Engineer: A methionine on one helix of our target, a YdhG-like domain-containing protein from Cytophagia, lies against four side chains of a nanobody binder.

The target sequence is: MQSTKKTVDEILPDLPRREQVLVKRLRYLVLECLPFATEKLVYGVPFYSQNRLICFIWPPSISWGKKKESALEKGVTLGFCQGNLMANEDGILLAENRKQVYCIYFKTLKEVDDEKIKALLYEADMIDGTFRKKK

The starting nanobody is: QVQLVESGGGMVQPGGSLRLSCAASGFTFSKYHMSWVRRAPGKGPEWVSTILKKGGLTSYADSVKGRFTISRDNAKNTLYLQMNSLKPEDTALYYCARYVPRYGVGRLGHWGQGTQVTVSS

Co-folded model of the target and the binder:
């Protein structure tokens, strides 16, 4: 049962074209790297979980509270819910003022480096596996 | 500059135990997730276990879960693998490796020379 009565497929046509293209590309990478994750809308945007929340894709046109010009300037967010546990040696994931969730932002498809993003998603999956209680 | 030196391998009968050690130098050990990887004769590398940089959070290949325990001592720059209930299928050269996320799952930035584990009756 959908908690919002909507799916990710249903929100995609309603997004601005620039955001729709990026969300589709990031979603493809997420689903490829996390084939067993559950996809649900949370706060109206795609969230992915297995043992815990793993990541989310946040188009800036779907705002939480008042929309701000700076949010639109950053582009589409790929957020890692356990980002504080990731190695992040290159600093590509931004904590900003967040304790746990670290993010990376995309304005254009050119900025999506498939191999770097897959590496981050595979690491997030490995970290999520450490929360599994089975032997 | 980066050095990883494995030790503790040897020959053991099925059901036996071994404890592997990996001495790390040339980098800040506590900043890296660490992994054990093994290569059986005639096979490619197989991921065995990972421990996160702060320790306490671990993950294991299904083939070793419940039998192997990874641990680390950041004060001594040392990674460990306790291997119990050893099987002939565990025979392999075991490597200590530094996990670097920009190279993806199972990608390893630097390796040691390995330590041989042989399980035979």
């Amino acid at each position: 049962m959908q908690s919002t009565k909507k799916t990710v497929d249903e929100i995609l046509p309603d997004l601005p074209r620039r955001e729709q293209v990026l969300v589709k590309r990031l979603r493809y990478l997420v689903l490829e790297c996390l084939p067993f994750a559950t996809e649900k809308l949370v706060y109206g945007v795609p969230f992915y979980s297995q043992n815990r929340l793993i990541c989310f894709i946040w188009p800036p046109s779907i705002s939480w509270g008042k929309k701000k010009e700076s949010a639109l300037e950053k582009g589409v967010t790929l957020g890692f819910c356990q980002g504080n546990l990731m190695a992040n040696e290159d600093g590509i994931l931004l904590a900003e003022n967040r304790k746990q969730v670290y993010c990376i932002y995309f304005k254009t498809l050119k900025e999506v480096d498939d191999e770097k993003i897959k590496a981050l998603l595979y690491e997030a999956d490995m970290i999520d596996g450490t929360f599994r209680k089975k032997k | 500059q980066v050095q990883l030196v494995e030790s503790g391998g040897g020959m053991v009968q099925p059901g036996g135990s071994l404890r592997l050690s990996c001495a790390a130098s040339g980098f800040t050990f506590s900043k890296y997730h660490m992994s054990w990887v093994r290569r059986a004769p005639g096979k490619g590398p197989e991921w065995v276990s990972t421990i996160l940089k702060k320790g306490g959070l671990t993950s294991y290949a299904d083939s070793v879960k419940g039998r192997f325990t990874i641990s680390r001592d950041n004060a001594k720059n040392t990674l460990y693998l306790q291997m119990n209930s050893l099987k002939p299928e565990d025979t392999a050269l075991y490597y200590c490796a530094r996990y670097v996320p920009r190279y993806g799952v199972g990608r390893l930035g630097h390796w040691g020379q390995g330590t041989q584990v042989t399980v035979s009756s």

How do they meet?

Analyst: The complexes are computed models, so every binding outcome is a prediction rather than a measurement. Numbering runs sequentially along each chain, without an antibody scheme. That methionine, target M126, touches binder H33, T50, L52 and Y99. Nearby, binder Y32 and H33 hydrogen-bond to target E89 and E123, respectively.

Engineer: Each binder mutant is compared with the working design, the best so far. What does V105K do?

Analyst: V105, in CDR3, has no steady target contact. The substitution is predicted to boost binding and is kept. Lysine makes no steady contact either at this stage, so the contacts leave the gain unexplained.

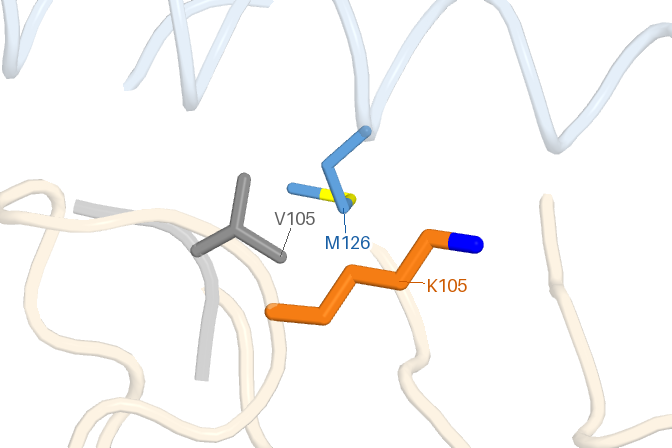
V105K near target M126, with the old binder laid onto the new pose, the old side chain gray, the new orange and the target blue. Here and below, any dashes link polar atoms that lie close in one sampled model; the text follows the consensus of the predictions, so the two can differ.

Engineer: And G55R, in CDR2?

Analyst: G55 makes no lasting contact. Arginine is predicted to diminish binding, so glycine stays. The new side chain finds no partner, while binder H33 stops packing against target E123, suggesting an indirect cost.

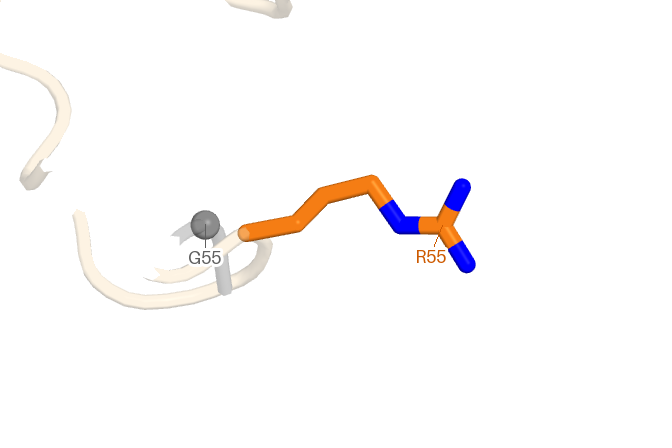
G55R, with no target residue close enough to draw.

Engineer: What about Y99K with R102H?

Analyst: In CDR3, Y99 rests against target E123 and M126, and R102 grazes target A119. The pair is predicted to diminish binding sharply. The mutant cannot be placed confidently. Lost aromatic packing is plausible, but neither substitution is isolated.

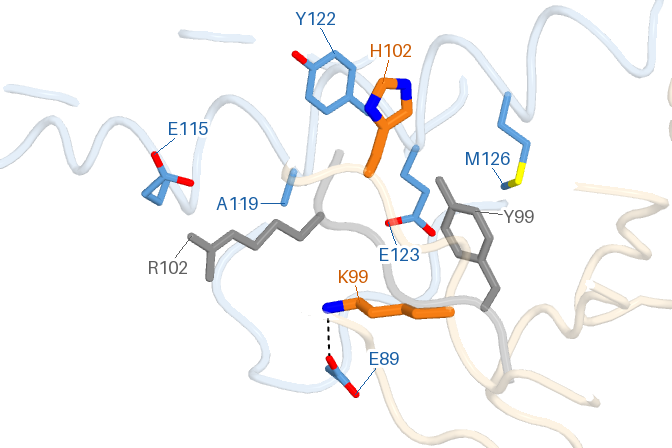
Y99K and R102H with target A119, Y122, E123 and M126.

Engineer: How does K53N fare?

Analyst: K53, in CDR2, hydrogen-bonds to the backbone of target M86 and lies against A87. Predicted binding is about the same, and lysine stays. Asparagine only brushes target L85 and A87, so that hydrogen bond seems dispensable.

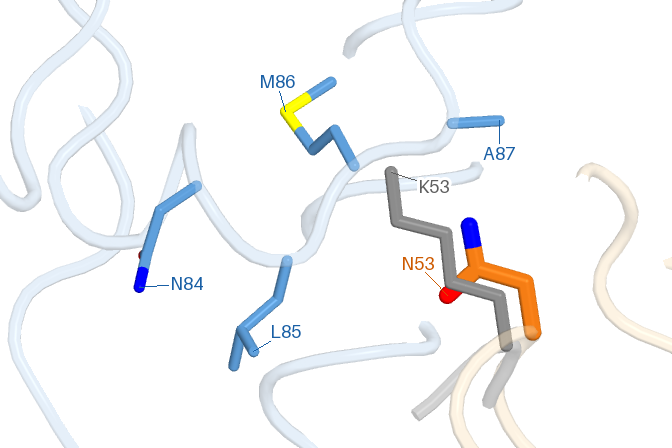
K53N beside target L85, M86 and A87.

Engineer: And S59G?

Analyst: S59, in CDR2, sits against target T130. Glycine is predicted to diminish binding greatly. No reliable pose emerges; removing the side chain may both cost that contact and loosen the backbone.

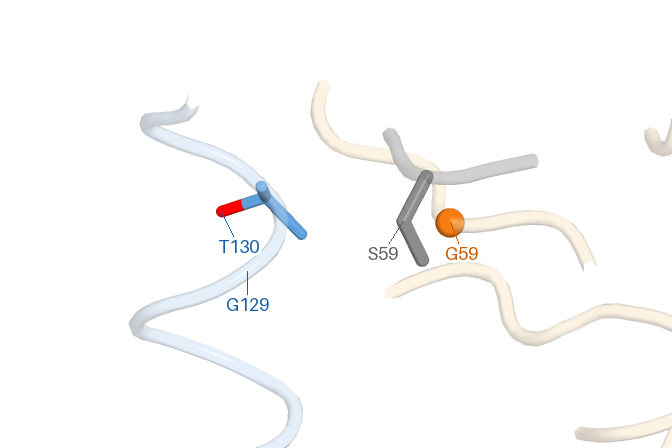
S59G beside target G129 and T130.

Engineer: What happens with L52R?

Analyst: L52, in CDR2, nestles among target M126, I127 and T130. This mutant is predicted to diminish binding severely. Its placement is uncertain, but a long, charged side chain probably suits this largely nonpolar patch poorly.

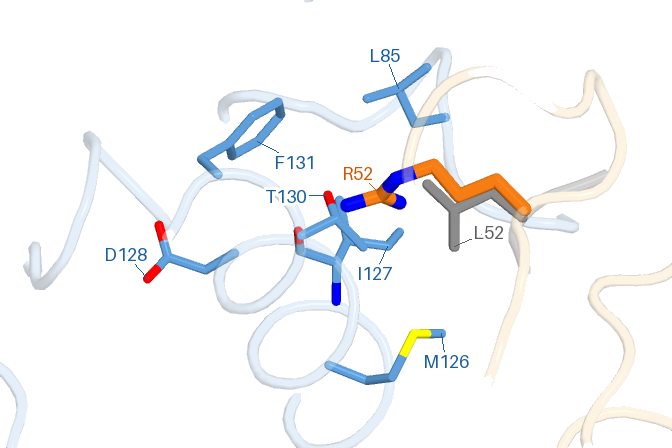
L52R laid onto the earlier design's pose, near target M126, I127 and T130.

Engineer: And Y32R, in CDR1?

Analyst: Y32 lies against target E89 and hydrogen-bonds to it. Binding is predicted to hold roughly steady, so tyrosine stays. Arginine keeps the packing and forms a salt bridge with that glutamate, apparently an even trade.

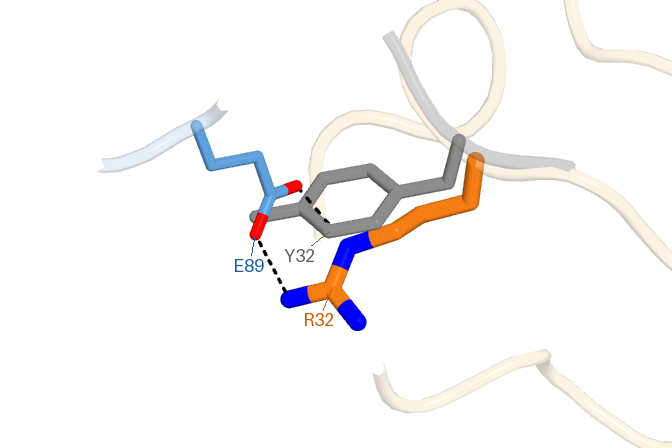
Y32R beside target E89.

Engineer: What about L52Q?

Analyst: The leucine again starts against target M126, I127 and T130. Glutamine is predicted to diminish binding sharply. There is no dependable pose. Since a neutral polar residue fares like arginine, lost hydrophobic packing is a likelier cause than charge alone.

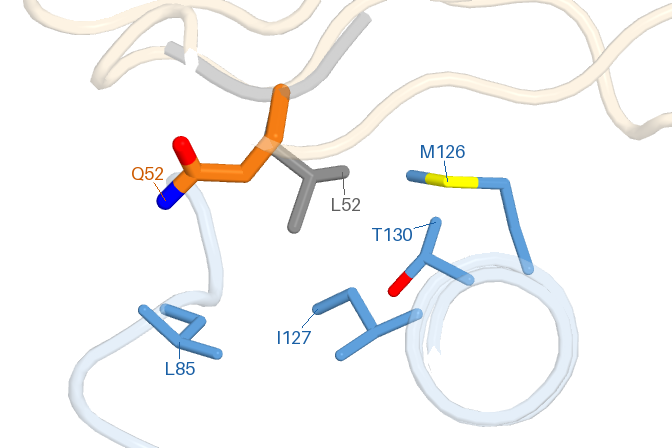
L52Q with target M126, I127 and T130.

Engineer: How about H33N with L57R?

Analyst: H33, in CDR1, hydrogen-bonds to target E123 and presses against it and M126. L57, in CDR2, touches target L85, T130 and F131. Together the substitutions are predicted to diminish binding. The mutant has no trustworthy placement; losing either the histidine's contacts or the leucine's nonpolar surface could be responsible.

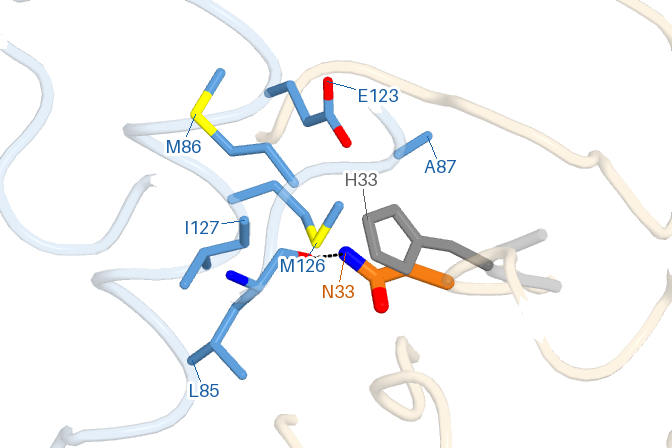
H33N with target L85, E123 and M126.

Engineer: And Y99R alone?

Analyst: Y99 lies across target E123 and M126. Replacing it is predicted to diminish binding greatly. The pose is unresolved, but a positive charge near the glutamate apparently cannot replace the ring's packing.

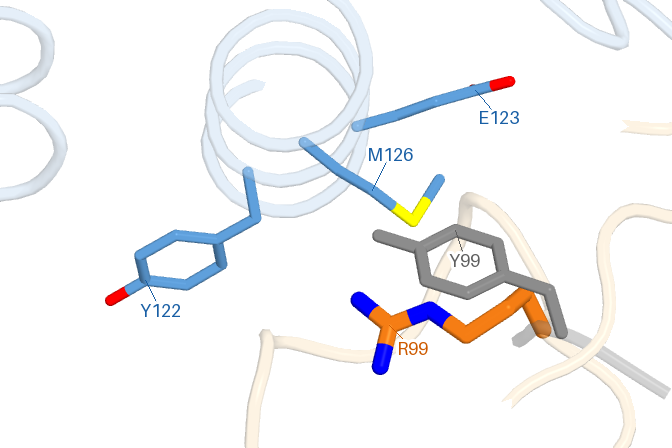
Y99R with target Y122, E123 and M126.

Engineer: The working design still carries only V105K. What does V100D do?

Analyst: V100, in CDR3, has no stable contact with the target. Aspartate is predicted to boost binding and joins the working design. It has no stable contact either; an effect on loop shape is only a guess.

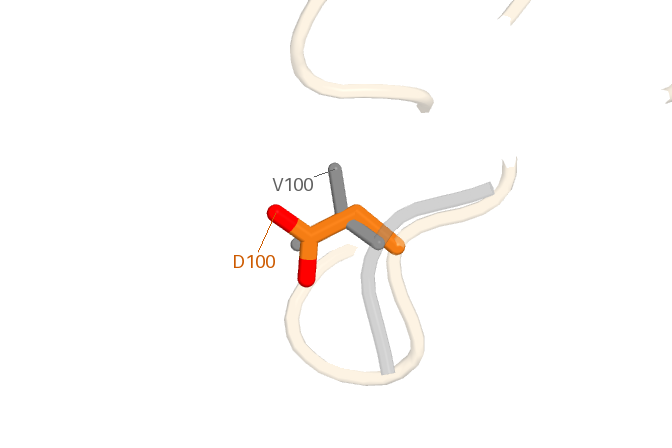
V100D, with no target residue near enough to show.

Engineer: And G56N with G106H?

Analyst: Neither glycine, in CDR2 and CDR3 respectively, touches the target steadily. The pair is predicted to boost binding, and both carry forward. N56 grazes target L85, while H106 has no steady partner. Replacing glycines may stiffen the loops, though the credit cannot be divided.

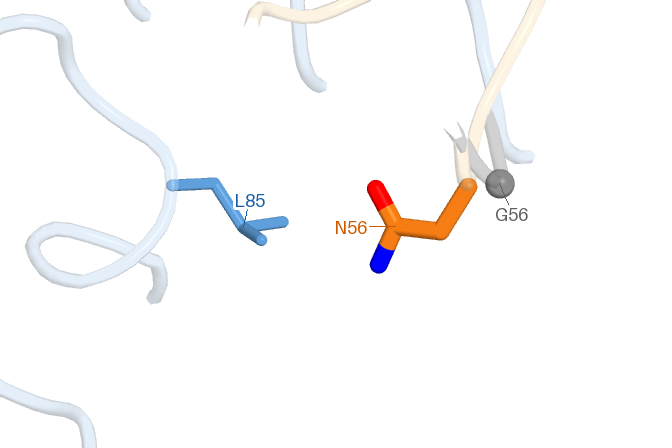
G56N beside target L85.

Engineer: What about G55R with R107G?

Analyst: G55 has no lasting contact, while R107, in CDR3, leans on target Y122. This combination is predicted to boost binding, and both are kept. Neither new residue engages the target steadily. Elsewhere, binder K65 gains contact with target K134, and binder L52 loses one with target L85. G55R alone was unfavorable earlier, so R107G or the changed background may matter, but the contacts offer no clear explanation.

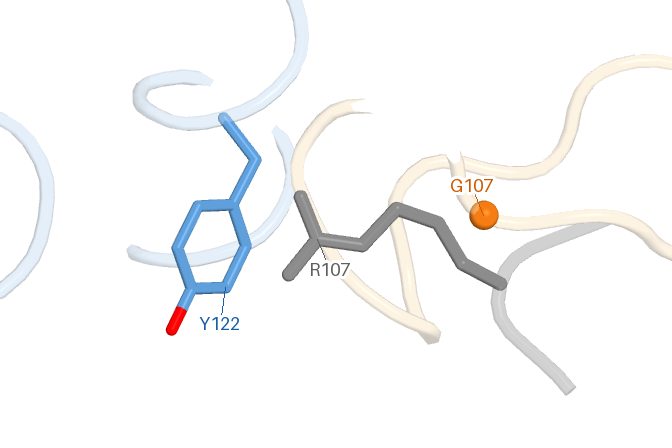
R107G beside target Y122.

Engineer: How does P101L fare?

Analyst: P101, in CDR3, rests on target A119 and E123. Leucine is predicted to diminish binding sharply. It touches target A119 and L120 but leaves E123. Binder Y99 gains a hydrogen bond to that glutamate's backbone, but binder K65 loses target K134, and binder K105 loses the packing and salt bridge it now has with target D125 in the working design. The interface may have shifted.

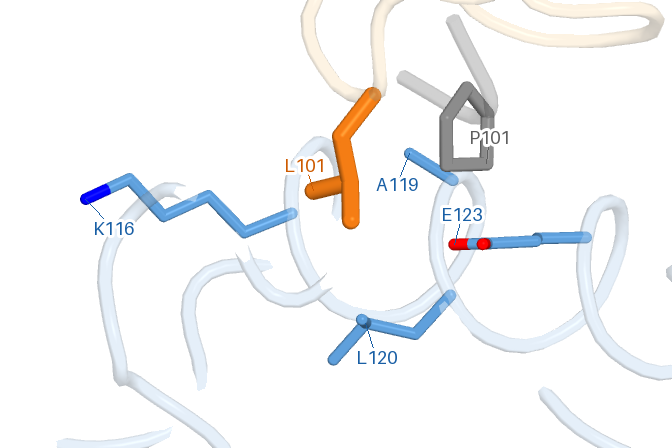
P101L near target A119, L120 and E123, with the old binder laid onto the new pose.

Engineer: And P101A with L108F?

Analyst: P101 touches target A119 and E123, while L108, also in CDR3, has no steady contact. Predicted binding is essentially unchanged, and neither is kept. Alanine preserves both contacts and phenylalanine adds none, suggesting the proline ring is not essential.

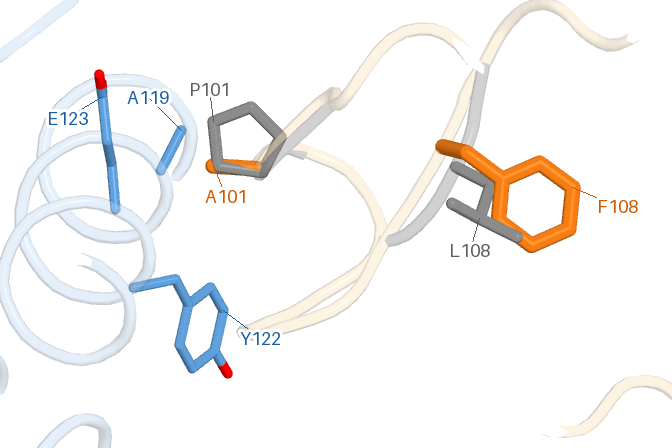
P101A and L108F with target A119, Y122 and E123.

Engineer: What about T58Q with Y99W?

Analyst: T58, in CDR2, brushes target T130, and Y99 covers target E123 and M126. The pair is predicted to diminish binding greatly. Glutamine keeps the light contact, while tryptophan keeps both partners and adds target Y122. However, binder K65 loses target K134, binder P101 loses target E123, and binder K105 loses its salt bridge to target D125. The larger ring may displace its neighbors, though T58Q could contribute.

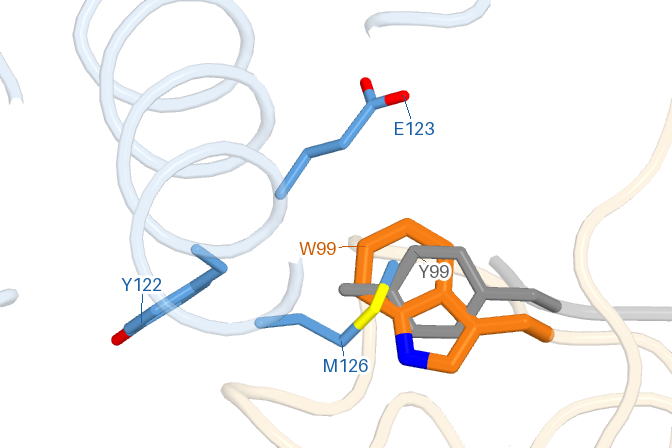
Y99W with target Y122, E123 and M126.

Engineer: And P101R with H106Q?

Analyst: P101 sits on target A119 and E123, and H106 now grazes target M126. Binding is predicted to stay about level, so neither is adopted. Arginine keeps both contacts, reaches target L120, forms a salt bridge with E123 and hydrogen-bonds to the backbone of A87. Q106 has no steady contact. Target E89 gains a salt bridge with binder K31 but loses packing with binder Y32, so gains and losses may cancel.

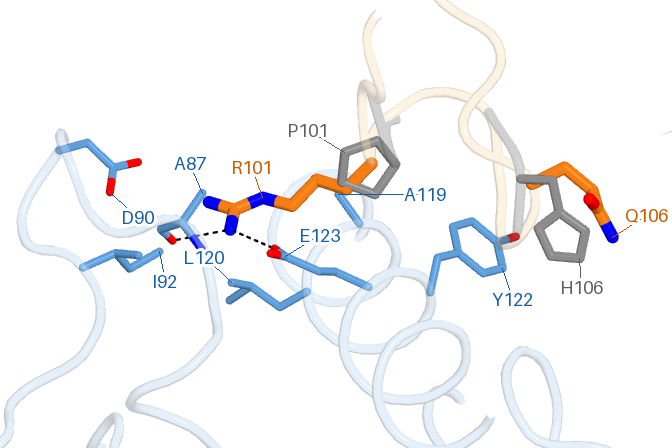
P101R and H106Q with target A87, A119, L120 and E123.

Engineer: Which design comes out best overall?

Analyst: The one carrying G55R, G56N, V100D, V105K, G106H and R107G. Together these are predicted to boost binding greatly over the start, with a confidently modeled interface.

Its sequence is: QVQLVESGGGMVQPGGSLRLSCAASGFTFSKYHMSWVRRAPGKGPEWVSTILKKRNLTSYADSVKGRFTISRDNAKNTLYLQMNSLKPEDTALYYCARYDPRYGKHGLGHWGQGTQVTVSS

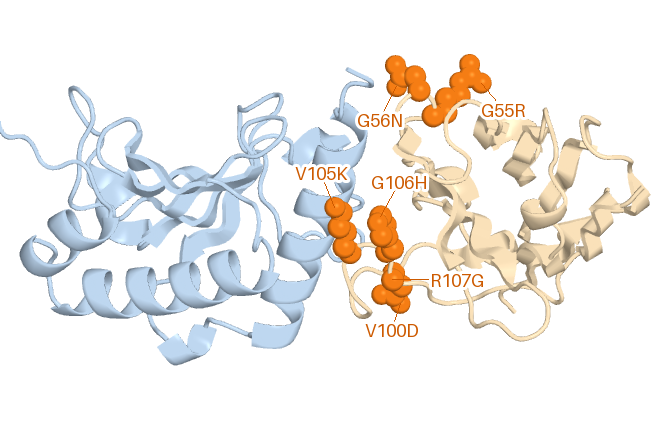
The final complex, with the target pale blue, the binder pale orange and side chains that differ from the start as orange spheres.

Engineer: What does this target want from a binder?

Analyst: The predictions favor close packing around target M126 by binder H33, T50, L52 and Y99, extended toward target T130 by binder L57 and S59. Single substitutions argue most clearly for nonpolar leucine at 52, serine at 59 and aromatic tyrosine at 99.

Around that core, the models favor polar partners for the target's acids: tyrosine or arginine at 32 for E89, histidine at 33 for E123, and lysine at 105 for D125. Binder D62 also pairs with target R132. Position 101 appears to tolerate side chains that keep touching target E123.

The predictions disfavor arginine or glutamine at 52, glycine at 59, positive charge at 99 and leucine at 101. Their gains come from loop positions outside the core, often with no direct contact to explain them.